# Substitution by substitution: a minibinder against a Bacillus DUF1877 protein

The target was a DUF1877 domain-containing protein from Bacillus.

Target sequence: MGMIGQYILVTDEELSKLKNNELDIYFKESDLDIDKSWQLLHFILCGEIGGGEPPLGHVVPLNDSIIDNDSLGTFYLTASEVEEAYSAIQDLNADDFKKMYNFHDLMDEQLYPLVENDDSDEIFEYTYSYFLEIKNLYKQAVSNKQSVIFFIL

Starting minibinder sequence: MTLIEEFDARARAAESPEEFREAVLRFVREFAAANGRDYEAYEEELRAALERAVYEEDYIPLFKVLFQMGLPTKEKFRIFRAFQNFHAR

Predicted complex (target, then binder):
């Protein structure tokens, strides 16, 4: 079983209830599943495997705004933080993403879920396709003034 | 060297599950001392969580105890990377 990253879009009220354990993160189906891509994407975008400077560190949030539950981590962003992250990525195309992409660095960092014989072009397409899905999700969240929950199970 | 850099070196050098777990325990103990946390209050739970992580690849108990001890997310995922690399050997 792999460790899968998932996003849910929530209102401010839902976020407050989640932080108080009055709602469970399973109260609705996830809005986006990015599979095992979360550590690779976080590193590509902000150069860290956890933490990382916003706004790029908030695209796959591995921050210290945490909801304590039974997960590998459940992280949240306010609607304002989502807006800032979206502003940073909305105009990044494939060529821009490729400039941040360094396969040798990913392999040297020994990042999950890479294995010895992974192909650089395949990993690029894998990470870039999920980046595009995250961009579309964040566009929706900004339009609806929603907060983001990201969690890994 | 920083605490995390010393951890990375010990974790890479570990030749057994026991040596690897001891590298993690040492790092967490040193973190606790540097940040005024009570390592002994968590040690039993931490050791049990490390057994789950090493032998069952179940990292949730470990991440919960590290969160309760106040480890930042950055340090927790550096520990996670070390586990993934240890299991890949």
């Amino acid at each position: 079983m792999g460790m899968i990253g998932q996003y849910i879009l929530v209102t401010d009220e839902e976020l407050s209830k989640l932080k108080n354990n009055e709602l469970d993160i399973y109260f609705k189906e996830s809005d986006l599943d990015i599979d095992k891509s979360w550590q690779l994407l976080h590193f590509i975008l902000c150069g860290e495997i956890g933490g990382g400077e916003p706004p790029l560190g908030h695209v796959v949030p591995l921050n210290d705004s945490i909801i304590d539950n039974d997960s590998l981590g459940t992280f949240y962003l306010t609607a304002s933080e989502v807006e800032e992250a979206y502003s940073a990525i909305q105009d990044l195309n494939a060529d821009d993403f490729k400039k941040m992409y360094n396969f040798h660095d990913l392999m040297d960092e020994q990042l999950y879920p890479l294995v010895e014989n992974d192909d650089s072009d395949e990993i690029f397409e894998y990470t870039y396709s999920y980046f595009l899905e995250i961009k579309n999700l964040y566009k929706q969240a900004v339009s609806n003034k929603q907060s983001v929950i990201f969690f890994i199970l | 060297m920083t605490l995390i850099e010393e951890f990375d070196a010990r974790a890479r050098a570990a030749e057994s599950p026991e040596e690897f777990r001891e590298a993690v325990l040492r790092f967490v103990r040193e973190f606790a001392a540097a940040n005024g946390r009570d390592y002994e209050a968590y040690e039993e739970e931490l050791r049990a969580a490390l057994e789950r992580a090493v032998y069952e690849e179940d990292y949730i108990p470990l991440f919960k105890v590290l969160f309760q001890m106040g480890l930042p997310t950055k340090e927790k995922f550096r520990i996670f990377r070390a586990f993934q690399n240890f299991h890949a050997r």

Every structure and every verdict on binding below came from computational prediction, not measurement.

## 1. Y59F + K76Q + F80Y

With Y59F + K76Q + F80Y, the modelled interaction became far weaker than that of the starting sequence. F59 kept target L72 but lost target M3, and Q76 gave up a faint contact with target I66. F80 had rested against target M3, W38 and Y112, whereas Y80 reached only M3. Its added hydroxyl may have suited that largely nonpolar patch poorly, although the substitutions were not tested separately.

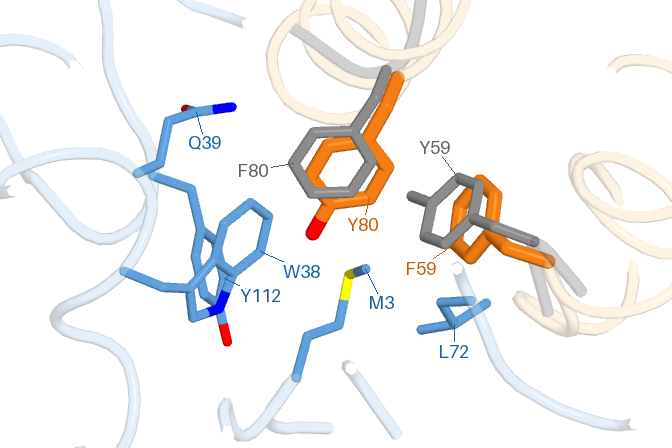
F80Y and Y59F near target M3, W38, L72 and Y112, with old side chains gray, new ones orange and target residues blue. Each close-up shows one of several predicted models, with close polar atoms joined by dashes; the discussion ignores those that don't recur across predictions.

## 2. T73K + N85S

T73K + N85S ranked far worse than the parent sequence, the best design so far. T73 had nestled against target L62 and F75 while hydrogen bonding to target D64 and the N63 backbone, and N85 had touched target Q110. The new design could not be placed reliably, perhaps because a long lysine could not reproduce threonine's compact fit.

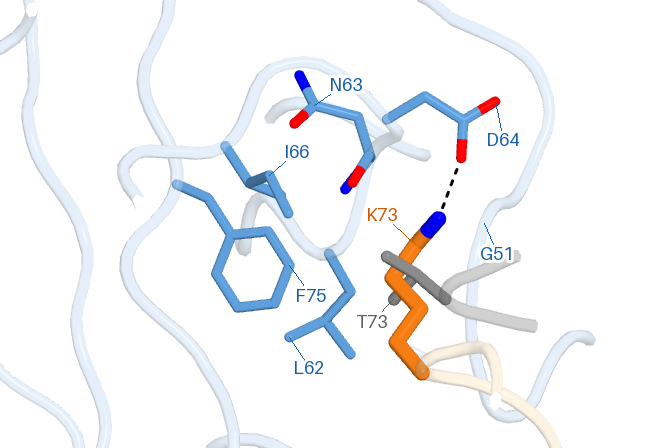
T73K among target L62, N63, D64 and F75.

## 3. Y59R + F63L

Y59R + F63L weakened the modelled interaction. Y59 had lain against target M3 and L72, which R59 only grazed, while L63 preserved the contact with target L72. Binder I60 also gained that leucine, and binder K74 lost target G50. Removing two aromatic rings plausibly left this hydrophobic surface less well covered.

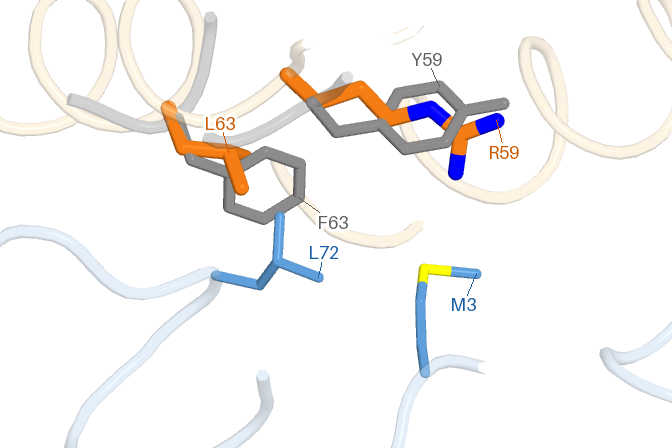
Y59R and F63L beside target M3 and L72.

## 4. K64G + F80Y

The design carrying K64G + F80Y fell far below the parent sequence. Glycine erased K64's salt bridges to target D68 and D70 and may have loosened the binder's fourth helix, where F67 changed partners and Y59 lost target M3. Y80 again lacked phenylalanine's contact with target W38. Either substitution could have accounted for the drop.

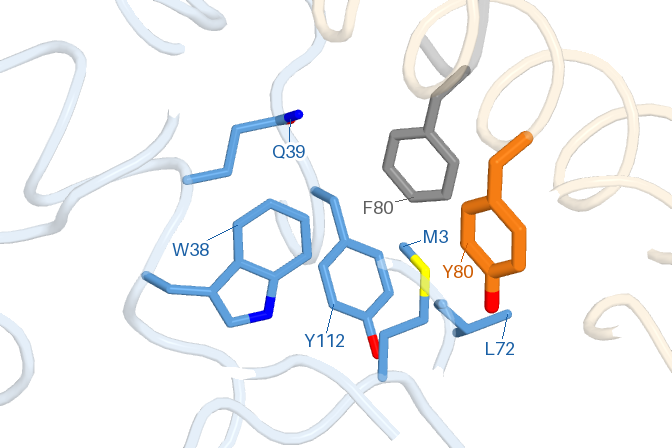
F80Y with target M3, W38, Q39, L72 and Y112.

## 5. K76Q + F77L + N85D

K76Q + F77L + N85D gave a much weaker modelled interaction. F77, in the binder's fifth helix, had occupied a hydrophobic pocket formed by target W38, L62, F75 and I152. With the binder shifted, the smaller L77 gained target I49 but missed F75 and I152, suggesting an underfilled pocket. Neither Q76 nor D85 engaged the target consistently.

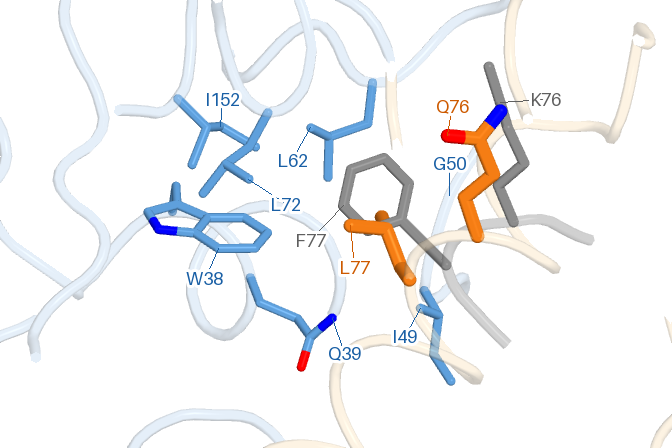
F77L and K76Q near target W38, I49, L62 and I152.

## 6. K74H + R81I

K74H + R81I left the ranking about the same and was not retained. K74 and R81 had formed salt bridges with target E48 and E109, respectively. Both replacements leaned on target I49, with H74 also touching target G50 and I81 target Q39. Binder R78 took over the pairing with target E109, which, together with the new packing, may have offset the losses.

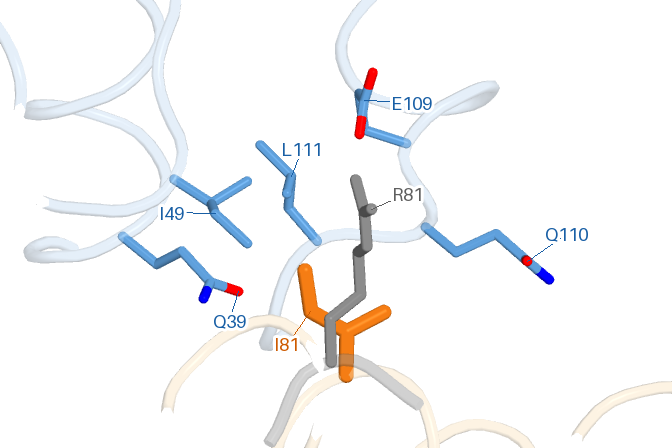
R81I beside target Q39, I49 and E109.

## 7. F63S + T73Y

After F63S + T73Y, the modelled interaction was far weaker. Y73 touched target I66 and F75 but made none of threonine's hydrogen bonds. S63 stayed against target L72 and bonded to the target S71 backbone, yet the binder moved and its K74 lost the salt bridge to target E48. The bulky ring at position 73 may have forced that displacement.

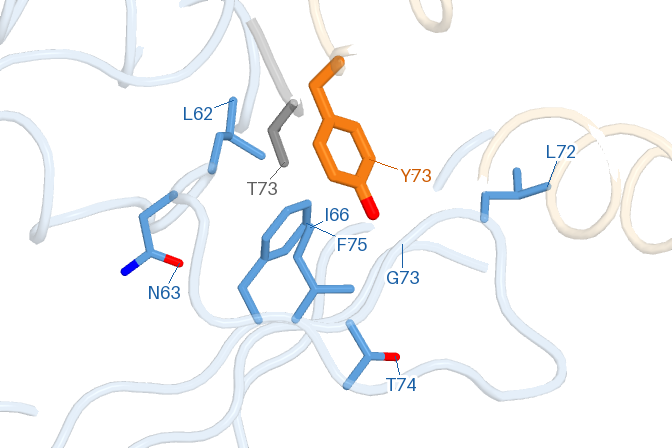
T73Y among target L62, N63, I66 and F75.

## 8. R12L + F63I + F77H

R12L + F63I + F77H ranked far worse. No dependable bound arrangement emerged, so only the old contacts offered clues: R12 had brushed target Q110, F63 had covered target L72, and F77 had filled the pocket beside target W38. A more polar histidine in that pocket was a plausible, though unisolated, cause.

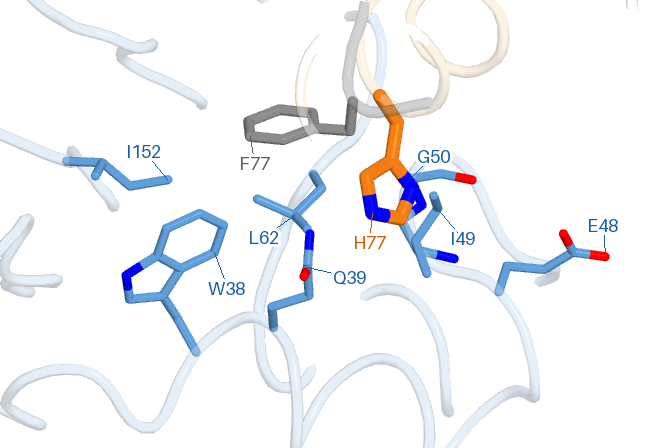
F77H overlaid on the parent sequence's pose, near target W38, I49, L62 and I152.

## 9. A9R + F63M + R78Y

A9R + F63M + R78Y strengthened the modelled interaction, and this design became the parent sequence. M63 maintained the contact with target L72, while Y78 kept target I49 and added a hydrogen bond to target E48. Position 9 had no lasting target contact in either form.

Elsewhere, binder F77 gained target I49 and binder Q84 gained target M3 and Q39, although Y59 lost target M3 and F80 lost target Y112. Fuller coverage around target I49 may have helped, but no single substitution could be credited.

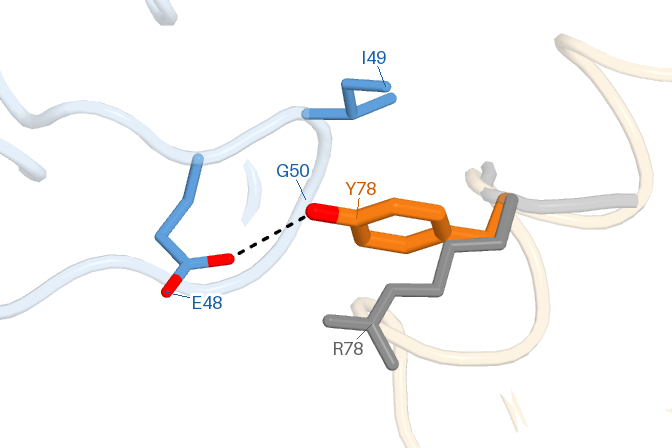
R78Y next to target E48, I49 and G50.

## 10. M63G + F67M

Against the new parent sequence, M63G + F67M ranked much worse. Glycine had no side chain to offer target L72, and M67 kept target D68 but lost the ring's contact with target I66. Binder F80 also came away from target M3, W38 and L72, suggesting that trimming the fourth helix disturbed the seating of the fifth.

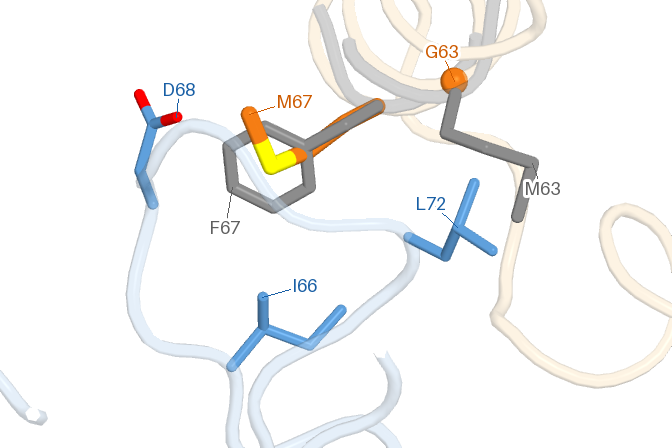
F67M and M63G with target I66, D68 and L72.

## 11. Y78R + F80L + Q84V

Y78R + F80L + Q84V ranked better, and all three substitutions were carried forward. R78 kept target I49 without the hydrogen bond to target E48. L80 held target M3 but lost W38 and L72, while V84 gave up a hydrogen bond to target Q39 and only skimmed target M3 and Y112. Binder N85 gained a hydrogen bond to the target Q110 backbone, but the contacts, mostly losses, did not readily explain the improvement.

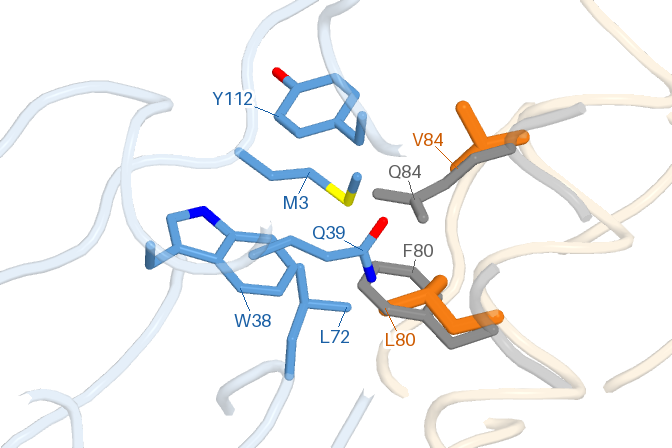
F80L and Q84V near target M3, W38, Q39 and Y112.

## 12. K74I + F77K + L80F

With K74I + F77K + L80F, the modelled interaction weakened sharply, and the binder's placement became uncertain. K74I removed the charge that had paired with target E48, and L80F restored an earlier ring near target M3. F77K looked the likeliest cause, since burying a charge among hydrophobic side chains is generally costly.

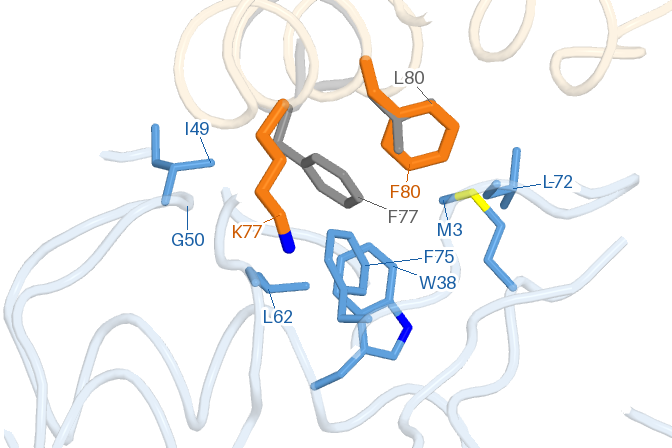
F77K and L80F superimposed on the parent sequence's pose, with target M3, W38, L62 and F75.

## 13. R12K + F77D

R12K + F77D ranked far below the parent sequence and yielded no trustworthy model of the complex. R12K conserved the charge of a residue that had only just reached target Q110. F77D was more drastic, offering a short carboxylate to target W38, L62, F75 and I152. Together with design 12, this suggested that the pocket accepted neither sign of charge.

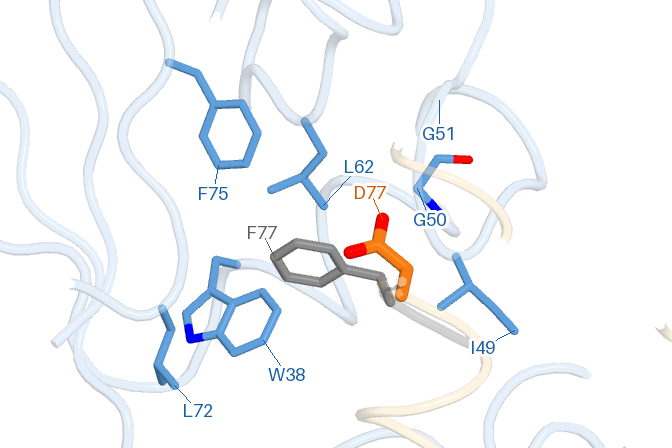
F77D placed on the parent sequence's pose, near target W38, L62 and F75.

## 14. F67Y + R78K

F67Y + R78K left the modelled interaction essentially unchanged, so the parent sequence stayed. Y67 met target I66 and D68 as phenylalanine had, and K78 replaced arginine against target I49. Binder R12 gained a hydrogen bond to target Q110 without evident benefit. Both substitutions preserved side-chain character, which probably explained the tolerance.

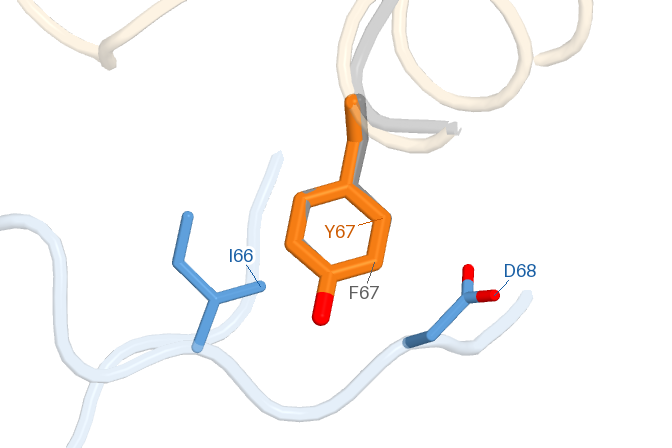
F67Y beside target I66 and D68.

## 15. E22A + I60V

E22A + I60V ranked about level with the parent sequence and was not adopted. Position 22, in the binder's second helix, had no stable target contact before or after. V60 touched target D70, S71 and L72 just as I60 had, so isoleucine's extra carbon appeared dispensable.

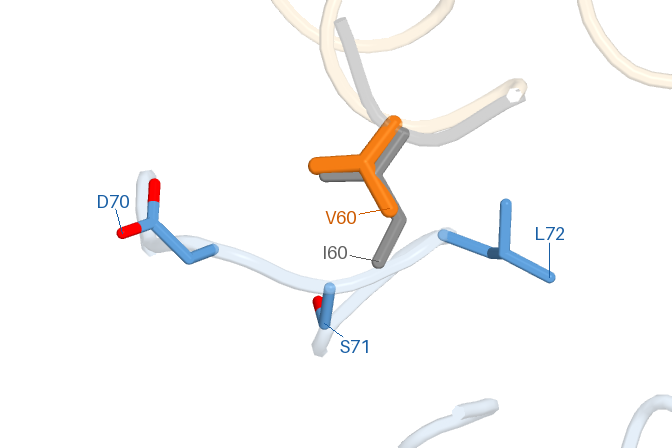
I60V against target D70, S71 and L72.

## 16. A13R + I60V + T73N

A13R + I60V + T73N made the modelled interaction far weaker. Position 13 had no steady partner on the target, and I60V had been tolerated in design 15, so suspicion fell on T73N. Asparagine hydrogen bonded to target D64 and the L62 and N63 backbone but lost the packing against target L62 and F75. Hydrogen bonds alone apparently could not replace threonine's combination of hydroxyl and methyl groups.

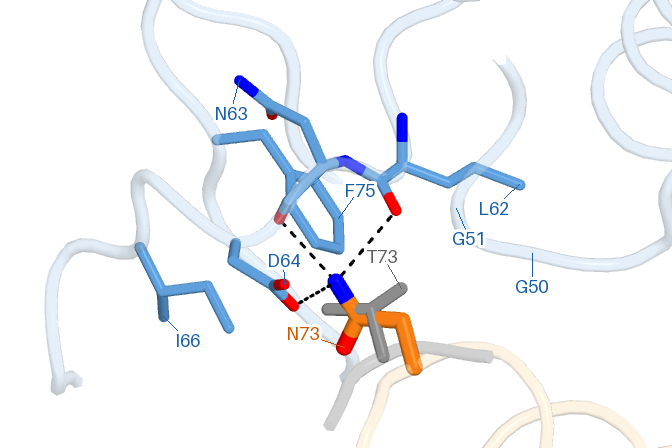
T73N among target L62, N63, D64 and F75.

## 17. R78Y + F83L

R78Y + F83L produced a stronger modelled interaction and became the parent sequence. Y78 lay against target I49, as arginine had, this time without bonding to target E48. Neither F83 nor L83 engaged the target consistently. Binder R12 gained a hydrogen bond to target Q110, and L80 lost target M3. That bond had also appeared in design 14 without a gain, so the contacts left this result unexplained.

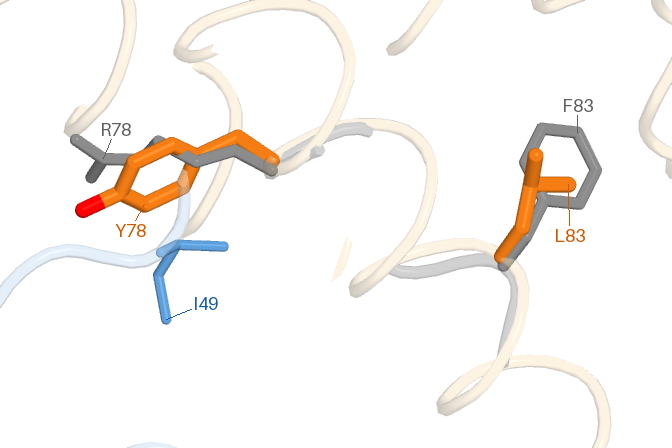
R78Y and F83L shown with target I49.

## 18. I60V + T73P + R81Q

I60V + T73P + R81Q ranked worse than the parent sequence. V60 kept its partners. P73 sat against target G51, L62, N63 and D64, but lacking both a hydroxyl and a backbone NH, it made none of threonine's hydrogen bonds. Q81 bonded to the backbone of target E109 and Q110 but surrendered the E109 salt bridge, and binder K64 lost its bridge to target D68. These polar losses probably outweighed the new contacts.

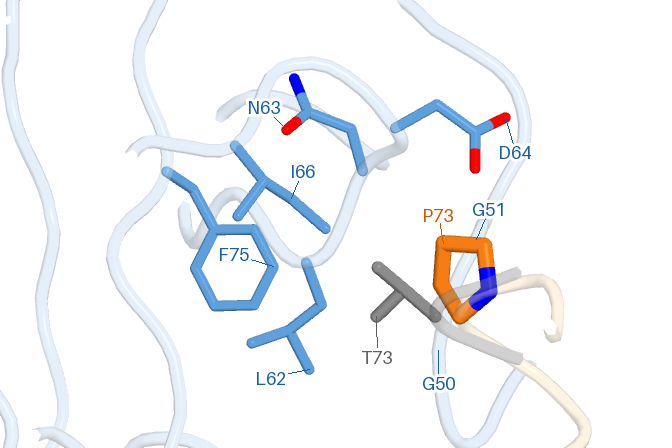
T73P near target G51, L62, N63 and D64.

## The best design and what the predictions favored

Design 17 was the best overall, ranking far above the start with a confidently predicted interface. It carried A9R + F63M + R78Y + F80L + F83L + Q84V.

Final sequence: MTLIEEFDRRARAAESPEEFREAVLRFVREFAAANGRDYEAYEEELRAALERAVYEEDYIPLMKVLFQMGLPTKEKFYILRALVNFHAR

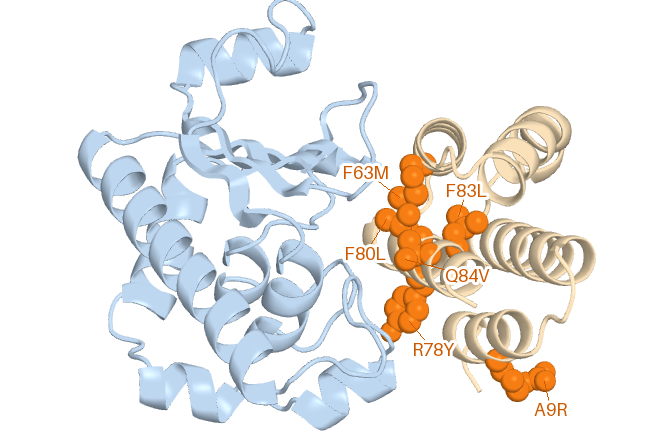
The whole final complex, with the target pale blue, the binder pale orange and side chains that differed from the start as orange spheres.

Because substitutions always came in groups, preferences at single positions remained inferences. The predictions most clearly favored two binder anchors: a phenylalanine at 77 for the pocket of target W38, L62, F75 and I152, and a threonine at 73 that both packed and hydrogen bonded along the target's L62 to D64 loop. Every design that replaced either ranked worse.

On the binder's fourth helix, the predictions favored isoleucine or valine at 60, a sizeable hydrophobic residue such as methionine at 63 against target L72, lysine at 64 for target D68 and D70, and an aromatic ring at 67 over target I66.

On the fifth helix, K74 and R81 paired with target E48 and E109, although histidine and isoleucine together ranked about as well. Tyrosine, arginine and lysine at 78 could each cover target I49. Smaller nonpolar residues at 80, 83 and 84 accompanied predicted gains, and N85 supplied a hydrogen bond to the target Q110 backbone.

The predictions argued against smaller or more polar residues at binder position 77, replacements at 73 that sacrificed either packing or hydrogen bonds, glycine at 63 or 64, and tyrosine at 80.